A nanobody against a DUF4097 domain-containing protein

The target is a DUF4097 domain-containing protein from an Acidobacteriota bacterium, and the sequence used may be one domain of it.

Target sequence: MNGPITLTNIHNGHVEISSVGGEVVLNSVSGPLVSVTSTSGKIHYDGDFGTGGDYKLTSHTGDIEAIIPADASFDVIAKSMRGDVQNDFPLQPKKHITFVPEKGRSFVGTAGKAASSVLLRTVSGKIRLKKR

Starting nanobody (VHH): QVQLVESGGGLVQAGGSLRLSCAASRSWSNIDLMGWYRQAPGKQRELVADIDNDGDTKYADSVKGRFTIARDNAKNTAYLQMNSLKPEDTAVYYCNAESWDSLPDDLWGQGTQVTVSS

A model of the two together, with the target as the first chain:
């Protein structure tokens, strides 16, 4: 799928998107499952990672940007194999994760009460987890 | 447990060539990116070259045109051909492999010394 995809105001949704080159924009999207897989398009998420759900934003070459309220509650694993990562949240380490990233291209930890599970990954793109 | 084994380092005169190999002890099908980093004494470890499972490559500017990375998925092996070597290429070269199955960690070899004499 090569055209842009925009979803807005979906709550308690099961969202699964596969894209090739078009940008994927999620505004105020939450649910037990939000999964986006892109080959090269940017993934932009502007929401709260709410409802105790599973959020997976995955690309090969595309950038991933998530803009989240400062009081959001989630566990996150984020890694770019080639690109830079940026995290605005003060993450608490998980006790059963003892490794320190050597290349600085990942961040792992808990914001707030760890209500939702978040996976952000790309091979070549940048990952930005920003406060709204 | 996957291990990375490097070979091919050594001492070479400036202008010479070396070929580094990095073999995985298990199936390579779960390795999404692999390549080489190098570290000279007193310097930070830096990327030299990498190659993903689609064959897309990235090179440090300092080695473009002189080094070539290639990947043989059937043999679980990656190769770094280093031509036109310079004394500035002297470093320990580390093989690195990354897999989504091993998040957040990646795999490192023990390193092989490359020394380029003037």
């Amino acid at each position: 799928m090569n055209g842009p995809i925009t979803l807005t105001n979906i709550h308690n949704g099961h969202v699964e998107i596969s894209s090739v080159g078009g940008e994927v924009v999620l505004n105020s999207v939450s649910g037990p499952l939000v999964s986006v897989t892109s080959t090269s398009g940017k993934i932009h998420y502007d929401g709260d990672f709410g409802t105790g759900g599973d959020y997976k934003l995955t690309s090969h070459t595309g950038d991933i940007e998530a803009i989240i309220p400062a009081d959001a509650s989630f566990d996150v694993i984020a890694k770019s194999m080639r690109g830079d990562v940026q995290n605005d949240f003060p993450l608490q380490p998980k006790k059963h994760i003892t490794f320190v990233p050597e290349k600085g291209r990942s961040f792992v930890g808990t914001a707030g009460k760890a209500a939702s599970s978040v996976l952000l990954r790309t091979v070549s793109g940048k990952i930005r987890l920003k406060k709204r | 447990q996957v291990q990375l084994v490097e070979s091919g380092g050594g001492l070479v005169q400036a202008g010479g060539s070396l070929r580094l190999s990095c073999a995985a002890s298990r199936s390579w099908s779960n390795i999404d990116l692999m390549g080489w980093y190098r570290q000279a004494p007193g310097k930070q470890r830096e990327l030299v070259a990498d190659i993903d499972n689609d064959g897309d490559t990235k090179y440090a500017d300092s080695v473009k045109g002189r080094f070539t990375i290639a990947r043989d998925n059937a043999k679980n092996t990656a190769y770094l051909q280093m031509n036109s070597l310079k004394p500035e290429d002297t470093a320990v070269y580390y093989c690195n492999a990354e897999s989504w199955d091993s998040l957040p960690d990646d795999l490192w070899g023990q390193g092989t010394q490359v020394t380029v004499s003037s």

The site spans strands and loops of the target. The strands contribute Ile77, Ala78, Lys79, Ser106, Val108, Arg121 and Thr122, and the loops contribute His60, Met81, Arg82, Lys103 and Val123. Residues are numbered sequentially along each chain, without an antibody numbering scheme. Every structure and outcome here comes from computation, and none has been measured in an assay. Each step makes one or more substitutions in the running best nanobody and is compared with it.

Step 1. Lys58 to Arg, in CDR2, raises predicted affinity and becomes the running best. The lysine packs against target Arg82, and the arginine does too, while lying near the positive charges of both Arg82 and target Arg105. Charge alone would argue against this. Flat guanidinium groups can stack, however, which may outweigh the repulsion.

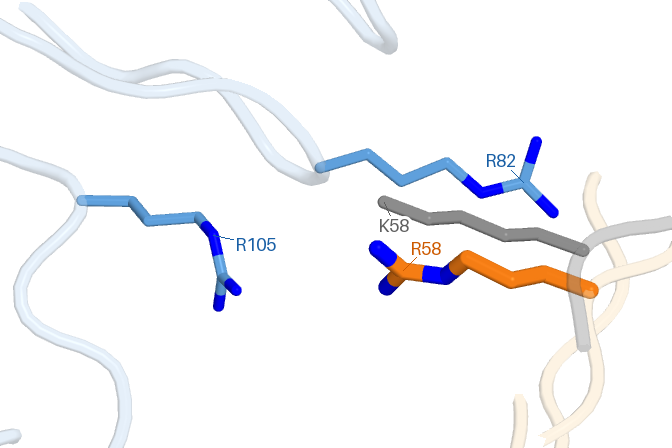
Lys58 to Arg beside target Arg82 and Arg105, with the old side chain gray, the new one orange and target residues blue. Each close-up shows one of several predicted models, with close polar atoms joined by dashes; the text goes by what most predictions agree on, which may be fewer bonds.

Step 2. With Asn96 to Arg, in CDR3, predicted affinity falls, and the asparagine stays. Arg96 trades a hydrogen bond to target Lys103 for a salt bridge to target Glu102, and sits close to the like charge of target Arg105. Binder Tyr37 and Glu98 also lose hold of Lys103, and binder Pro104 loses a backbone hydrogen bond to target Lys79. One new ion pair apparently cannot repay this disruption.

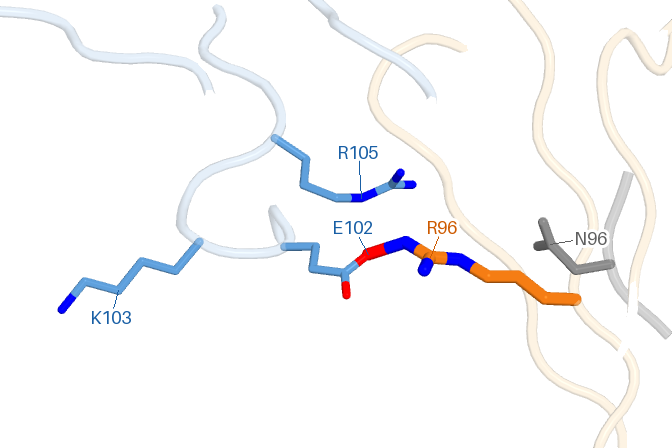
Asn96 to Arg, with target Glu102, Lys103 and Arg105.

Step 3. Glu98 to Asp, Ser102 to Leu and Pro104 to Leu, all in CDR3, together lift predicted affinity and are carried forward. The shorter Asp98 keeps the salt bridges to target Lys79 and Lys103 and the packing on target Met81. Position 102 has no steady contact before or after. Leu104 retains the proline's contacts with target Val108 and Lys79 and adds target Ile77 and Phe99, although binder Leu103 stops packing on Lys79. Fuller hydrophobic coverage is a plausible cause, but no substitution is tested alone.

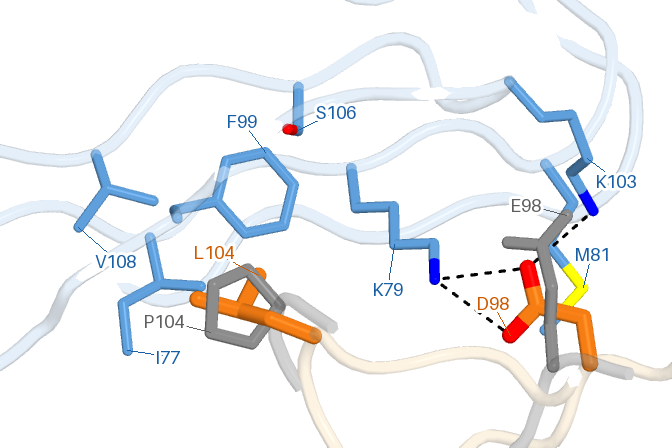
Pro104 to Leu and Glu98 to Asp, with target Ile77, Lys79, Met81, Phe99, Lys103 and Val108.

Step 4. Asp52 to Gly and Thr57 to Ile in CDR2, with Ser99 to Ala in CDR3, lower predicted affinity and are dropped. Glycine gives up the aspartate's hydrogen bond to target His60 and salt bridge to target Arg82. Positions 57 and 99 only graze the target in either form, and binder Leu104 loses its backbone bond to target Lys79. The cost cannot be assigned to any one substitution.

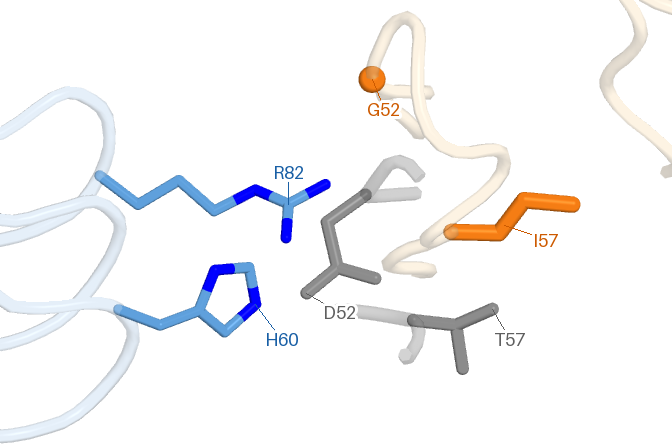
Asp52 to Gly and Thr57 to Ile, with target His60 and Arg82.

Step 5. Asp52 to Thr leaves predicted affinity about level, and the running best keeps its aspartate. Threonine also forfeits the bonds to target His60 and Arg82, merely brushing target Arg82, Val123 and Ser124. Those bonds therefore seem dispensable, which suggests that step 4 suffers from glycine's flexibility or from the accompanying substitutions.

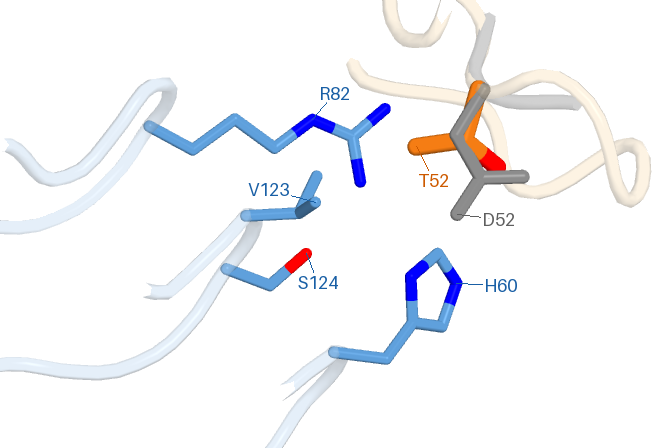
Asp52 to Thr, with target His60, Arg82, Val123 and Ser124.

Step 6. Asp98 to Tyr brings a large fall in predicted affinity and is set aside. The ring packs on target Lys79 and Met81 but cannot replace the salt bridges to Lys79 and target Lys103. Nearby contacts rearrange: binder Tyr37 shifts from Lys103 to target Arg105, binder Trp100 leaves Lys79, and binder Asp106 pairs with Lys79 and Arg105. Even with these new pairs, the two lysines appear to need an acid at position 98.

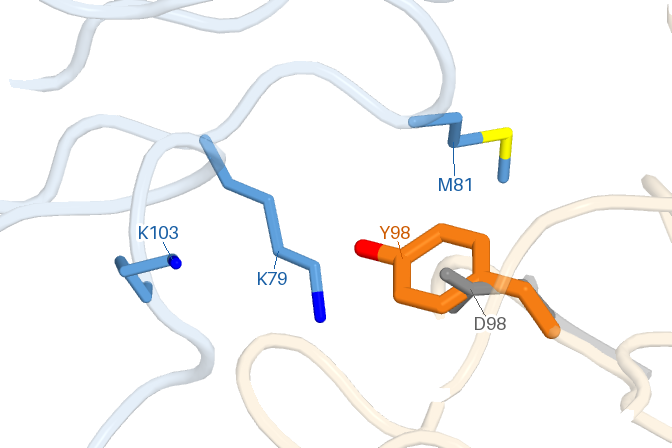
Asp98 to Tyr, with target Lys79, Met81 and Lys103.

Step 7. Predicted affinity falls sharply with Asp50 to Pro, in CDR2, so Asp50 remains. The aspartate forms a salt bridge with target Arg82, whereas the variant cannot be placed on the target with confidence. Proline removes the charge and constrains the backbone, and either could be responsible.

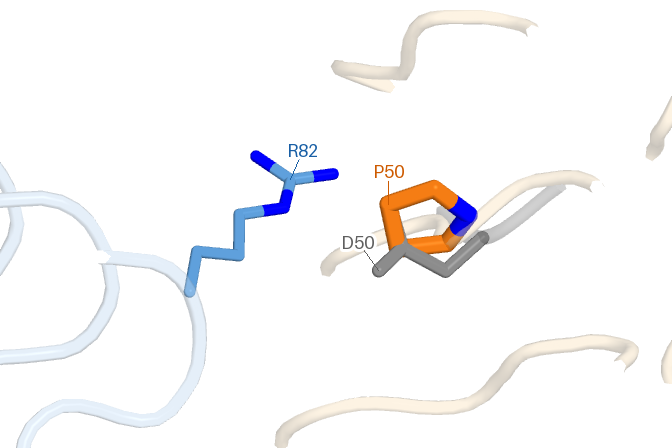
Asp50 to Pro near target Arg82, with the variant laid onto the earlier design's pose.

Step 8. Ser99 to Arg causes a steep fall in predicted affinity and is not kept. The serine makes only glancing contact with target Met81, and the variant has no reliable pose, so contacts do not explain the result. A long, positive side chain may crowd CDR3 or be repelled by this basic surface.

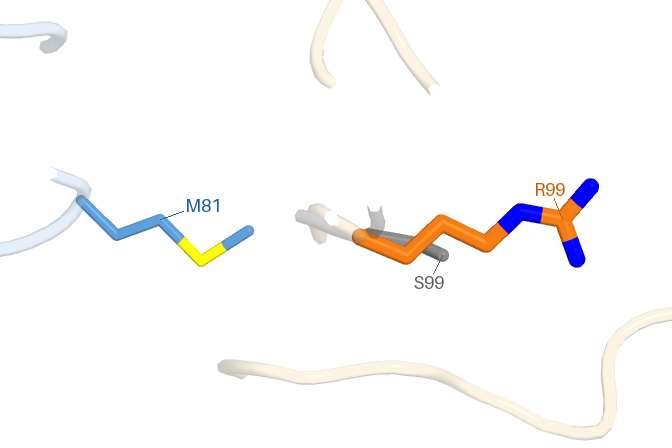
Ser99 to Arg near target Met81, with the variant laid onto the earlier design's pose.

Step 9. Predicted affinity rises with Asp32 to Glu, in CDR1, giving a new running best. The aspartate packs on target Met81, and the glutamate reaches target Val123 as well. The charge is unchanged and no salt bridge appears, so the benefit probably comes from the extra methylene's reach over these nonpolar residues.

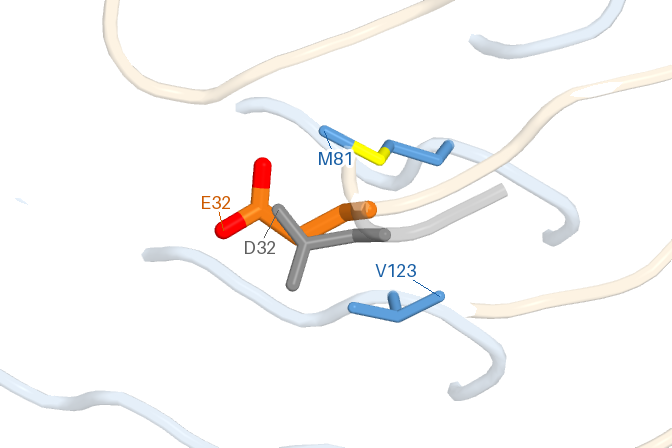
Asp32 to Glu, with target Met81 and Val123.

Step 10. Combining Asp56 to Ser in CDR2 with Trp100 to Leu and Asp105 to Asn in CDR3 lowers predicted affinity, and none is retained. Ser56 keeps the backbone bond to target Arg82 but turns a salt bridge into a hydrogen bond. Trp100 spreads over target Lys79, Met81, Arg121, Thr122 and Val123; the smaller leucine loses Lys79 and meets Arg121 through a backbone bond instead. Position 105 loses its faint contact with Lys79. Weaker charge pairing and reduced packing could both contribute.

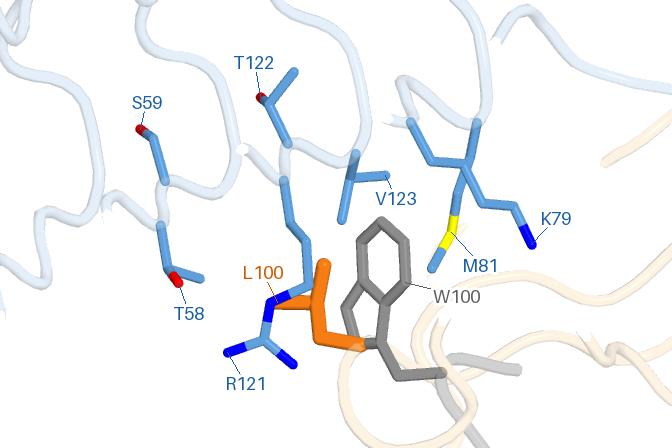
Trp100 to Leu, with target Lys79, Met81, Arg121, Thr122 and Val123.

Step 11. For Asp98 to Phe, the fall in predicted affinity is large, and the aspartate stays. Like tyrosine, phenylalanine packs on target Lys79 and Met81 and forms neither salt bridge. Binder Asp106 picks up Lys79, while binder Glu32 loses target Val123 and binder Leu103 loses its backbone bond to Lys79. Both rings fare alike, which points to the missing charge or added bulk rather than tyrosine's hydroxyl.

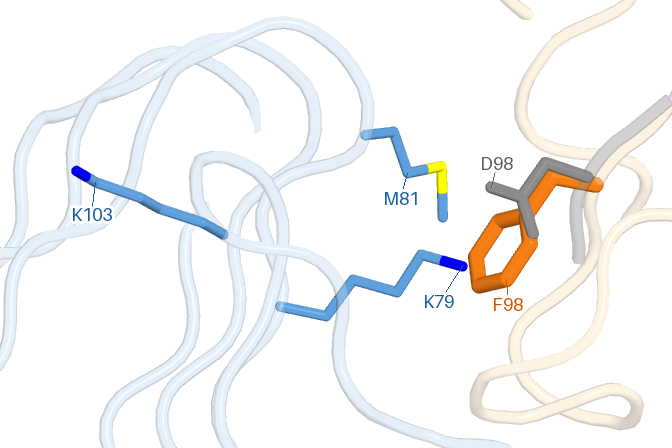
Asp98 to Phe, with target Lys79, Met81 and Lys103.

Step 12. Asp56 to Ser, Leu103 to Arg and Asp105 to Asn together reduce predicted affinity and are discarded. Ser56 again lacks the salt bridge to target Arg82. Leu103 packs on target Ile77 and makes a backbone bond to target Lys79, but Arg103 finds no lasting contact, and neighbouring binder Leu104 slips off target Val108. Asn105 now packs on target Phe99. A loosened hydrophobic patch is a reasonable explanation, though Ser56 may share the cost.

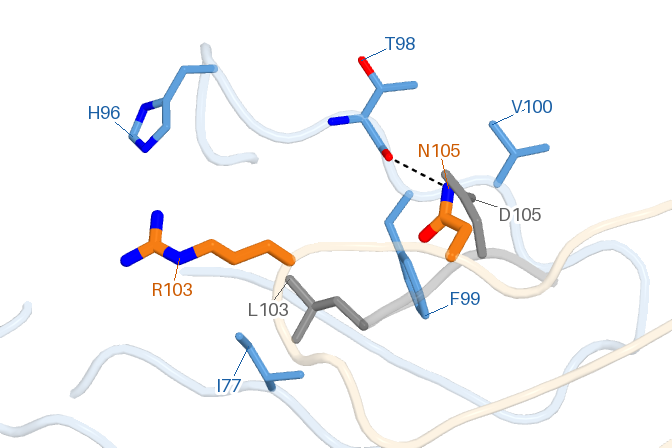
Asp105 to Asn and Leu103 to Arg, with target Ile77, His96, Thr98, Phe99 and Val100.

Step 13. On its own, Asp105 to Asn leaves predicted affinity essentially unchanged and is not adopted. The aspartate skims target Lys79, and the asparagine adds only light contact with target Thr98, Phe99 and Val100. Binder Arg45 gains a salt bridge to target Glu102 without evident benefit. The losses in steps 10 and 12 thus more likely come from their other substitutions.

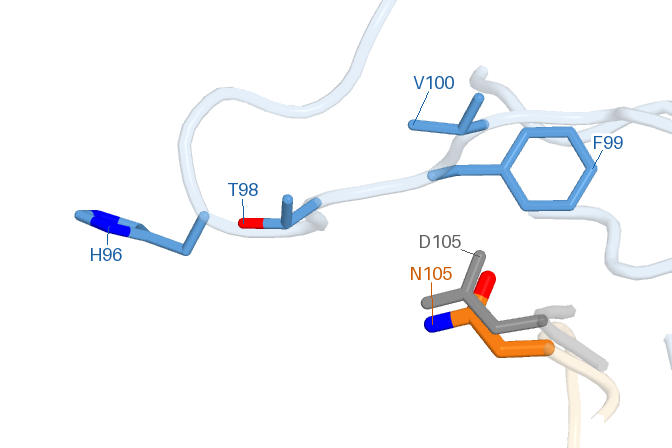
Asp105 to Asn, with target His96, Thr98, Phe99 and Val100.

Step 14. Predicted affinity falls with Asp52 to Thr, Arg58 to Lys and Leu104 to Val, so the running best stands. Thr52 loses the hydrogen bond to target His60, and Lys58 hardly reaches target Arg82. Val104 keeps target Val108 but exchanges target Ile77 for Phe99 and Ser106, while binder Glu32 loses target Val123. Thr52 is neutral in step 5, so suspicion rests on reversing step 1, shortening residue 104, or both.

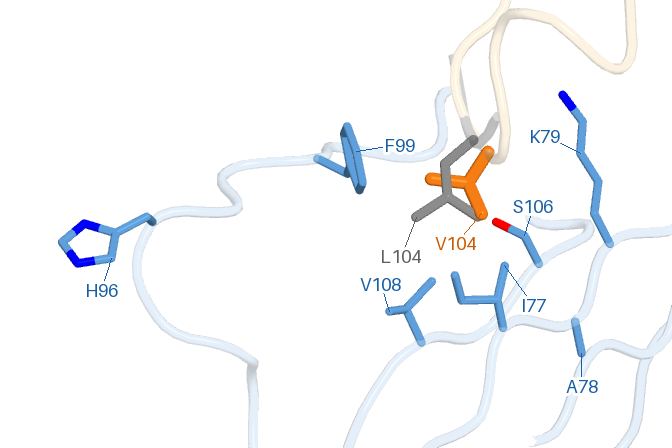
Leu104 to Val, with target Ile77, Phe99, Ser106 and Val108.

Step 15. Asp50 to Gly sends predicted affinity down steeply and is left behind. The salt bridge to target Arg82 is removed, and no dependable pose emerges. Flexible glycine and rigid proline give the same result, which suggests that the aspartate side chain itself matters, although both can also disturb the backbone.

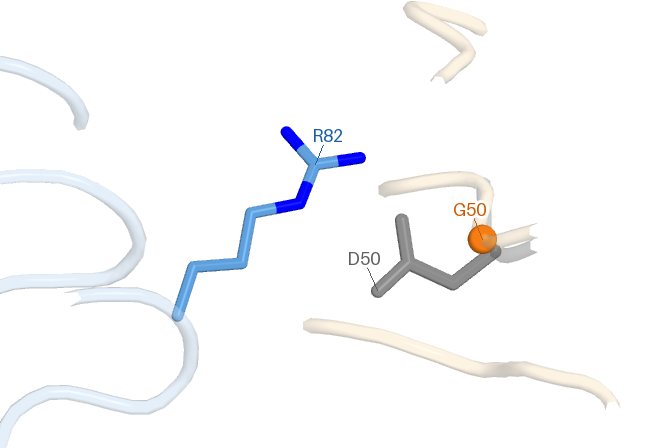
Asp50 to Gly near target Arg82, with the variant laid onto the earlier design's pose.

Step 16. Arg58 to Tyr lowers predicted affinity, and the arginine is kept. Tyrosine removes the like-charge pairing with target Arg82 but makes only marginal contact with it. A new hydrogen bond from binder Trp108 to target Glu102 does not compensate. As with lysine, the comparison suggests that arginine's packing is worth its electrostatic cost.

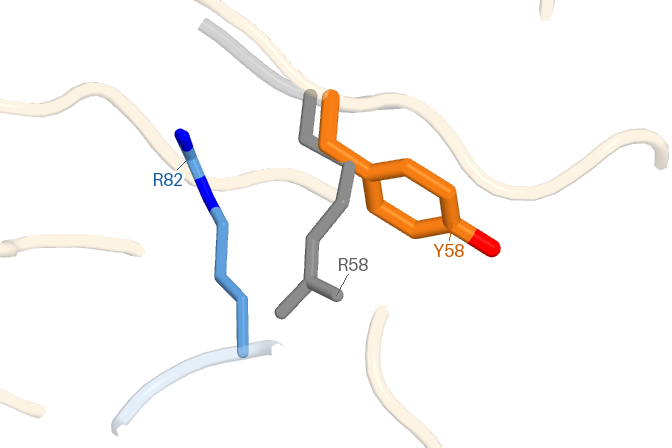
Arg58 to Tyr, with target Arg82.

Step 17. With Asp106 to Gly, in CDR3, predicted affinity falls, and the substitution is dropped. The aspartate only grazes target Lys103 and the glycine only grazes target Lys79, so direct contacts explain little. The loop shifts, however: the backbone bond to Lys79 passes from binder Leu103 to Leu102, and binder Leu104 leaves target Val108 and, with Asp105, settles on target Pro101. Asp106 may help hold CDR3 in shape.

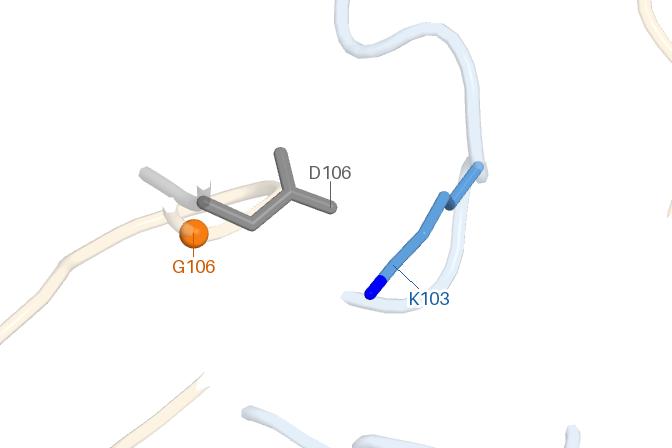
Asp106 to Gly, with target Lys103.

The best design overall is the one from step 9, carrying Asp32 to Glu, Lys58 to Arg, Glu98 to Asp, Ser102 to Leu and Pro104 to Leu. Its predicted affinity is far above that of the start, though the modelled interface is only moderately confident.

Final nanobody: QVQLVESGGGLVQAGGSLRLSCAASRSWSNIELMGWYRQAPGKQRELVADIDNDGDTRYADSVKGRFTIARDNAKNTAYLQMNSLKPEDTAVYYCNADSWDLLLDDLWGQGTQVTVSS

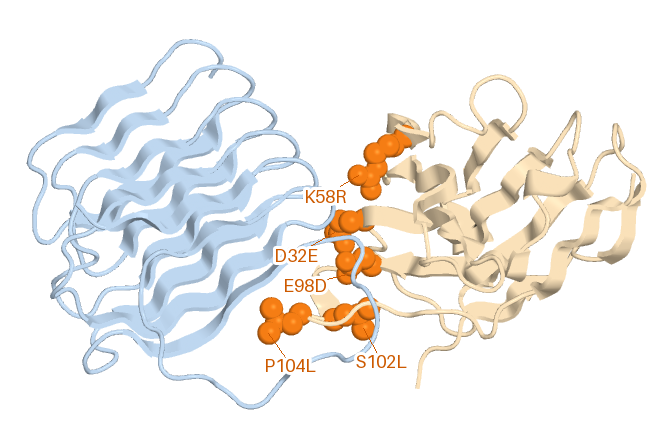
The whole final complex, with the target pale blue, the binder pale orange and side chains that differ from the start as orange spheres.

The predictions favor a binder that meets this target's basic residues with well-placed acids. The clearest cases are Asp50 against target Arg82 and an acid at position 98 against target Lys79 and Lys103. Around Arg82 they also favor Arg58 for packing and possibly Asp56, whose replacement is never tested alone. Nonpolar contact appears to supply the rest: Glu32 reaches target Met81 and Val123, Trp100 covers the adjoining surface, and Leu103 and Leu104 cover target Ile77 and Val108. The evidence for those three CDR3 residues comes only from combined substitutions. Binder position 52 tolerates threonine and position 105 tolerates asparagine. The predictions argue against aromatic rings at 98, proline or glycine at 50, arginine at 96 or 99, lysine or tyrosine at 58, and glycine at 106.